# Side-chain swaps in a minibinder against a DNA starvation/stationary phase protection protein

The target is a DNA starvation/stationary phase protection protein from Pseudomonadota.

Target sequence: MSKKLVVEALKSVLADSYALYIKTQNYHWNVEGPSFNSLHLLFETQYTDLATAIDTVAELIRGLGEKAPGTFDAYNKLTTIKKGDENTPANKMVKELTEDQEKIIKTLQKALTAAQKAGDEVVAGFMIERQTAHRKAAWMLKSSI

Starting binder sequence: SYEELYAEYGAQLKVLHIQLADVRRRRDEAGGSPELDRQIAALQAQRRVVNQGAYATLKMVLRERRERAAQ

Here is the predicted structure of the unmutated complex.
């Protein structure tokens, strides 16, 4: 029962992480303007960190005995992250990504709460580590406006 | 086994989570404390090390289980 709730929460973390990965990579490709070099590198750094985290979340789901969702349709149904628009101006890209970092922190909080209730300290530890990473990512984005 | 290692890492992390809760409570009761802030940071660093070791080891063991099942 508690294990099932942990898995469901991790599926939401996985979906938000992949959606944010795709959106950040989209904006890495498409950003223009006087801040191109810094934003191009910052976006790459952030989606690269997300790629590693995505794998760990999926492996935690597998370790709990469930299949990890792996399709665009599954992620689209679960994610709270709104898709990006490649024509978005750079300052708005940064604002959107900042808000998205804050959204995924909330999704991570739900997973942390579920893990704590289940006594799953391994999942809890990773959710806390991810919240720290996303808070830093949000700060870096805010400082780039 | 995967399950045994998972439980062992869980136990280590539980100790650190209890210690963090205690130091945070003591800092709040003191109205803030630079020394207790440093203790919190040290415990957070220890938790990060345990987490990183756990994820790497658990991934390896789960992969080995899957490889043996495919033989």
């Amino acid at each position: 029962m508690s294990k099932k709730l942990v898995v469901e929460a991790l599926k939401s973390v996985l979906a938000d992480s992949y959606a944010l990965y795709i959106k950040t990579q989209n904006y890495h490709w498409n950003v223009e303007g006087p801040s191109f070099n810094s934003l191009h590198l910052l976006f790459e750094t952030q989606y690269t960190d997300l790629a590693t985290a995505i794998d760990t979340v999926a492996e935690l789901i597998r370790g709990l005995g469930e299949k990890a969702p792996g399709t665009f349709d599954a992620y689209n149904k679960l994610t709270t992250i709104k898709k990006g628009d490649e024509n978005t101006p750079a300052n708005k890209m940064v604002k959107e990504l900042t808000e998205d970092q804050e959204k995924i922190i909330k999704t991570l909080q739900k997973a942390l709460t579920a893990a704590q209730k289940a006594g799953d300290e391994v999942v809890a530890g990773f959710m806390i580590e991810r919240q720290t990473a996303h808070r830093k990512a949000a700060w870096m984005l805010k400082s780039s406006i | 086994s995967y399950e045994e290692l998972y439980a062992e890492y869980g136990a280590q992390l539980k100790v650190l989570h209890i210690q963090l809760a205690d130091v945070r409570r003591r800092r709040d009761e003191a109205g803030g404390s630079p020394e207790l802030d440093r203790q919190i940071a040290a415990l957070q660093a220890q938790r990060r090390v345990v987490n990183q070791g756990a994820y790497a080891t658990l991934k390896m063991v789960l992969r080995e289980r899957r490889e043996r099942a495919a033989q």

Every structure described here, like every gain, loss or neutral effect, is a computational estimate rather than a measurement.

## H17E, Q52R and K59N

For this mutant, the predicted strength of binding shrinks sharply. In the parent sequence, H17 on the first helix hydrogen-bonds to target E121 and rests against I128. On the second helix, K59 forms a salt bridge with target D55, while Q52 has no lasting partner. The mutant cannot be placed reliably. Setting a glutamate beside E121 and removing the charge that pairs with D55 could both be costly, but their effects cannot be separated here.

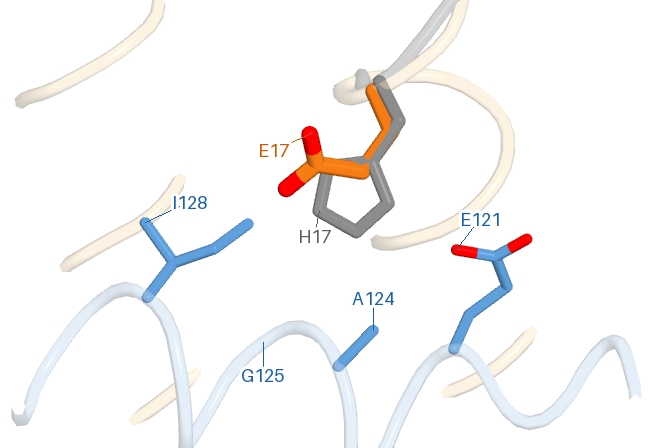
H17E overlaid on the parent's pose near target E121 and I128, with the old side chain gray, the new one orange and target residues blue. In every panel, a dashed line is a polar contact in that particular model; the discussion ignores those that don't recur across predictions.

## K14T, Y55N and L62R

The predicted outcome for engagement of the target is a large loss. The parent's K14 lies against target E121, and its L62 against target R62. Binder Y55 covers target T56, V122 and F126 and hydrogen-bonds to the F126 backbone. No dependable pose emerges after the swaps. Asparagine offers little to that largely nonpolar patch, and the new arginine may be repelled by the target's own.

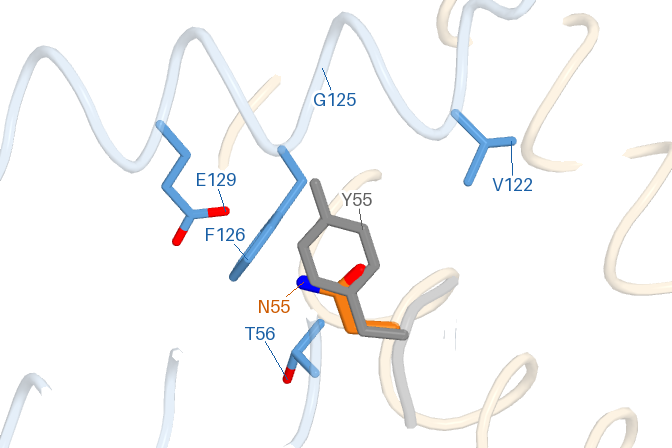
Y55N overlaid on the parent's pose, with target T56, V122 and F126.

## N51H

Predicted affinity is compromised by N51H. On the second helix, N51 sits against target G125 and hydrogen-bonds to its backbone, whereas the histidine mutant has no well-defined placement. Glycine leaves the target's main chain exposed, and a compact amide probably fits it better than a ring does.

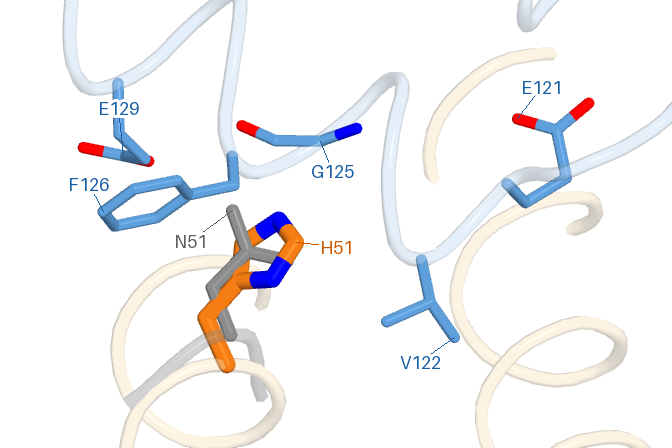
N51H beside target V122, G125 and F126.

## N51Y

The computed verdict on N51Y is a heavy loss. Again the model finds no trustworthy pose. Tyrosine is bulkier than histidine and fares worse, which suggests that room is limited where the binder meets target G125.

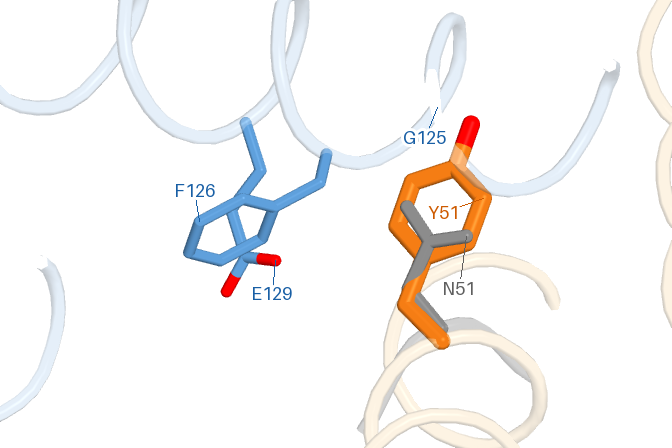
N51Y with target G125, F126 and E129.

## Y6M

Y6M is expected to make the binder bind much worse. Near the start of the first helix, Y6 leans on target D120 and V122 and hydrogen-bonds to D120. Methionine remains hydrophobic but has neither ring nor hydroxyl, and the mutant's position becomes uncertain. Either missing feature could matter.

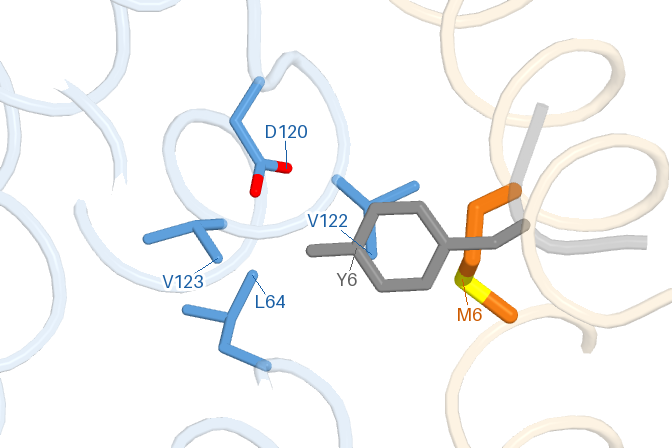
Y6M near target D120 and V122.

## Y2R, Y6E and K59R

After these swaps, the binder is predicted to hold the target far more loosely than the parent sequence does. Y2 originally touches target G63, Y6 meets D120 and V122, and K59 pairs with D55. The new contacts are unknown because no convincing complex forms. Glutamate at binder position 6 would lose the ring, as methionine does, and also bring negative charge toward target D120, although the other swaps may contribute.

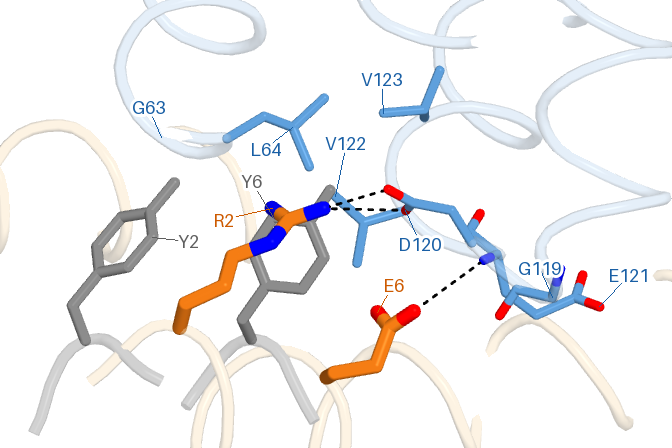
Y6E and Y2R with target G63, D120 and V122.

## Y9F, Y55D and K59I

For this mutant, the modelled strength of binding declines. Binder F9 gives up the tyrosine's glancing contact with target V122. Aspartate at binder position 55 hydrogen-bonds to target T56, but leaves V122 and F126 and sits near the like charge of E59. Binder I59 still touches target E59 but cannot pair with D55.

Elsewhere, binder N51 gains a hydrogen bond to the target's V122 backbone and L58 meets E59 and L60, while Y2 and Y6 release target G63 and D120. The new contacts apparently fail to offset poorer nonpolar coverage and charge matching.

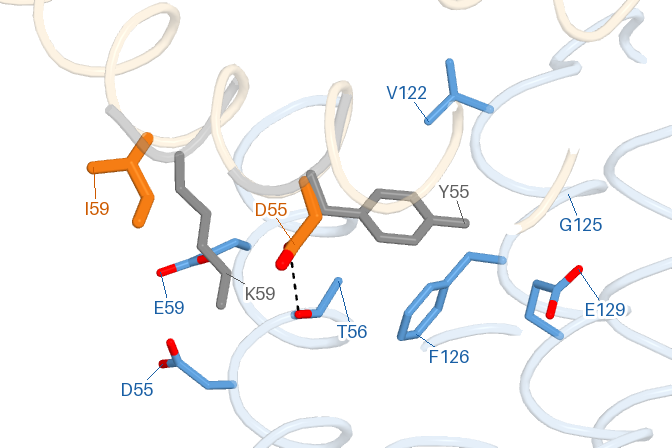
Y55D and K59I among target D55, T56, E59 and F126.

## Y55K, L62Y and R66K

The computed result for target engagement is a severe loss, with no reliable pose. Lysine puts a charge where Y55 covers target V122 and F126, and tyrosine adds bulk where L62 meets target R62. Binder K66 keeps the charge with which R66 pairs with target E59, but changes its reach. Position 55 may dislike polar ends of either sign, though none of these swaps is tested alone.

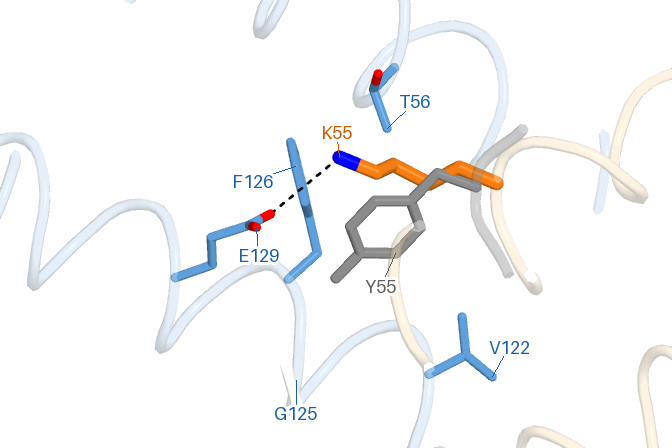
Y55K near target T56, V122 and F126.

## Y2F

Predicted affinity falls with Y2F. The swap removes only a hydroxyl from a residue that rests on target G63, yet the binder can no longer be positioned with confidence. Y2 makes no hydrogen bond to the target, so the contacts do not explain this result.

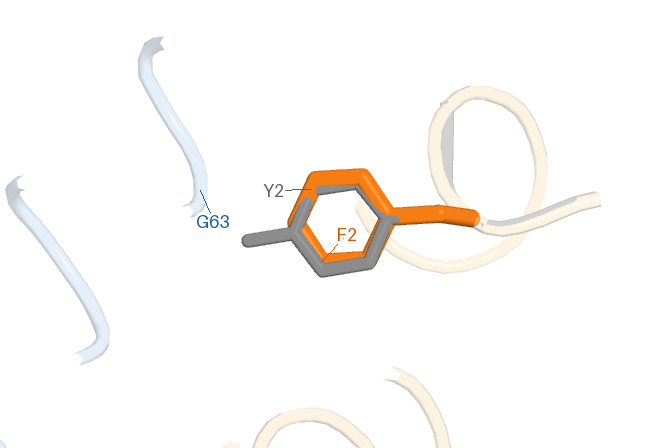
Y2F beside target G63.

## K59N

Taken alone, K59N is a computed loss. Asparagine still lies against target E59, but the salt bridge to D55 disappears. A long, positively charged side chain appears to suit this acidic stretch better than a short, neutral one. The drop is smaller than when H17E and Q52R accompany it, implying that those swaps together add a cost.

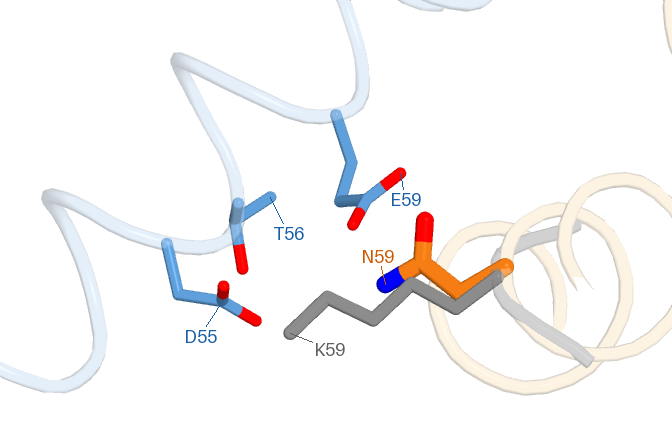
K59N with target D55, T56 and E59.

## R66P

The R66P mutant is predicted to bind the target worse. Near the end of the second helix, R66 forms a salt bridge with target E59, despite lying close to the positive R62. Proline makes no persistent contact, although binder L62 now reaches E59. The lost charge pair and proline's tendency to disrupt helices are both plausible causes.

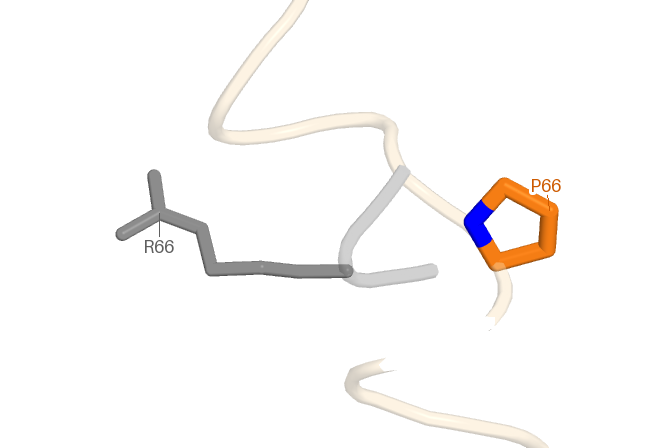
R66P, with the old binder overlaid on the new pose and no target residue near enough to draw.

## V50A

After V50A, the binder is expected to grip the target far more tightly, and this mutant becomes the parent sequence. Neither valine nor alanine at this second-helix position keeps contact with the target, so the effect seems indirect. Binder A54 now settles on target V122, and L58 on E59 and L60. Meanwhile, Y2 leaves target G63 and Y6 leaves D120, so those contacts are dispensable in this pose.

Alanine is smaller and favors helix formation, which may help the second helix seat itself. The L58 contacts also arise in the unfavorable Y9F, Y55D and K59I mutant, so they do not guarantee a gain.

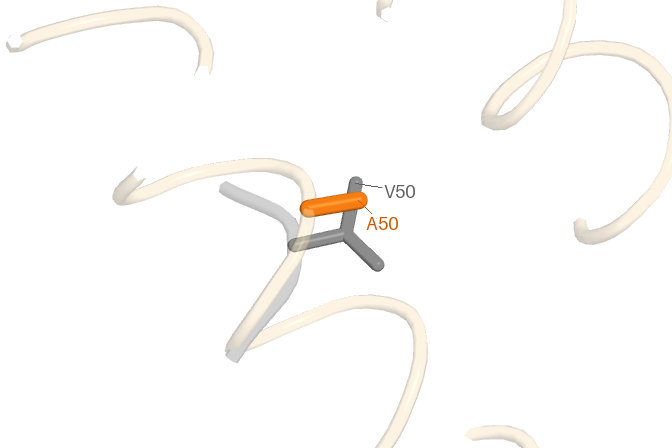
V50A, with no target residue close enough to be shown.

## K14R, L62Q and R65K

For this mutant, predicted binding weakens greatly. In the new parent, K14 rests on target E121, L62 lies against E59 and R62, and R65 hydrogen-bonds to the G63 backbone. The mutant has no credible pose. Although two swaps preserve charge, they alter shape and hydrogen bonding, while glutamine makes position 62 polar. Every replacement of L62 accompanies a large loss, but always alongside other swaps.

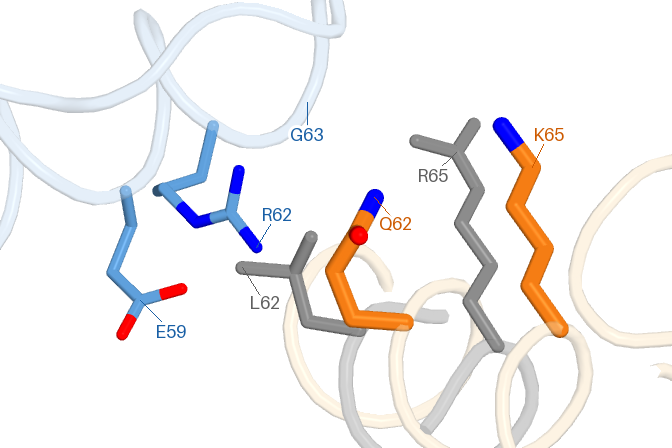
L62Q and R65K near target E59, R62 and G63.

## R47A, N51E and K59R

The predicted effect on engagement of the target is a loss. Binder A47 drops the arginine's faint contact with target I128. E51 stays against target G125, but forfeits the backbone hydrogen bond and brings a like charge near E129. Binder R59 keeps the parent's salt bridge to target E59 but loses the one to D55, so positive charge alone does not reproduce the lysine's contacts. Repulsion and lost polar bonds probably share the cost.

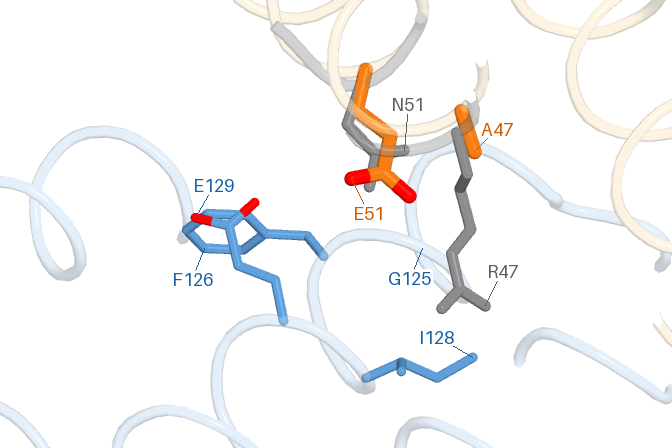
N51E and R47A with target G125, I128 and E129.

## G10A, A42P and Y55I

Predicted affinity improves, and all three swaps pass into the parent sequence. Binder A10, like the glycine before it, only grazes target E121 and V122, and position 42 stays clear of the target. I55 retains contact with target T56 and F126 but lets go of V122. Nearby, binder R47 gains a salt bridge to target E129, R48 rests against E129, and N51 hydrogen-bonds to the V122 backbone.

Unlike asparagine, aspartate or lysine, isoleucine keeps position 55 hydrophobic, and its smaller size may let neighbors approach. Alanine could also steady the first helix, so no single swap can take the credit.

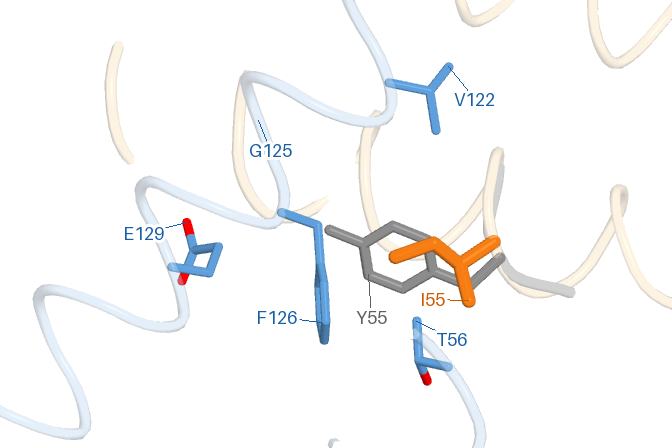
Y55I beside target T56, V122 and F126.

## S1G, V23L and M60L

The computed verdict is neutral, and the swaps are not kept. Position 1 is at the binder's tip, 23 in the first helix and 60 in the second. None has a stable target contact before or after, which fits the lack of effect.

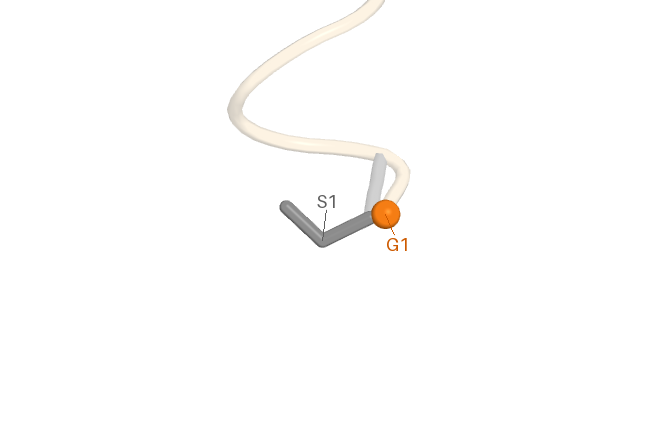
S1G, with no target residue within drawing distance.

## The final design and what the predictions favor

The best design carries G10A, A42P, V50A and Y55I. It has a confidently modelled interface and is predicted to bind far better than the starting sequence.

Final binder sequence: SYEELYAEYAAQLKVLHIQLADVRRRRDEAGGSPELDRQIAPLQAQRRVANQGAIATLKMVLRERRERAAQ

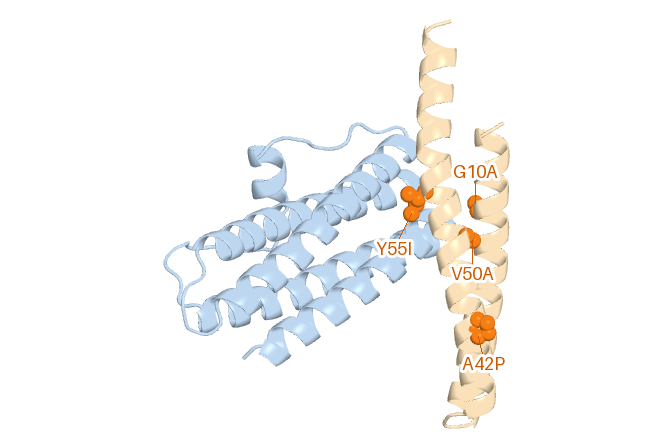
The whole final complex, with the target pale blue, the binder pale orange and side chains that differ from the start as orange spheres.

The predictions favor nonpolar contacts bordered by well-placed polar groups on this helical, acidic surface. Binder Y6, L13 and A54 cover target V122, I55 meets T56 and F126, and L58 and L62 lie along E59, L60 and R62. Position 55 appears to need hydrophobic character, though not a ring. Position 51 favors a compact, neutral asparagine, which fits against target G125 and bonds to the V122 and F126 backbone.

Around these, binder K59 pairs with target D55 and E59, R47 pairs with E129, and R48 rests against E129. Binder K14 and H17 meet target E121, the histidine through a hydrogen bond, and R65 bonds to the G63 backbone. Away from the contact surface, alanine is preferred to valine at binder position 50.

The predictions argue against rings at binder position 51, a neutral residue at 59, proline at 66, and casual replacement of Y2 or Y6. With less certainty, since these swaps come in groups, they also disfavor polar or charged residues at 55, replacing L62, and acidic side chains facing target E59, D120, E121 or E129.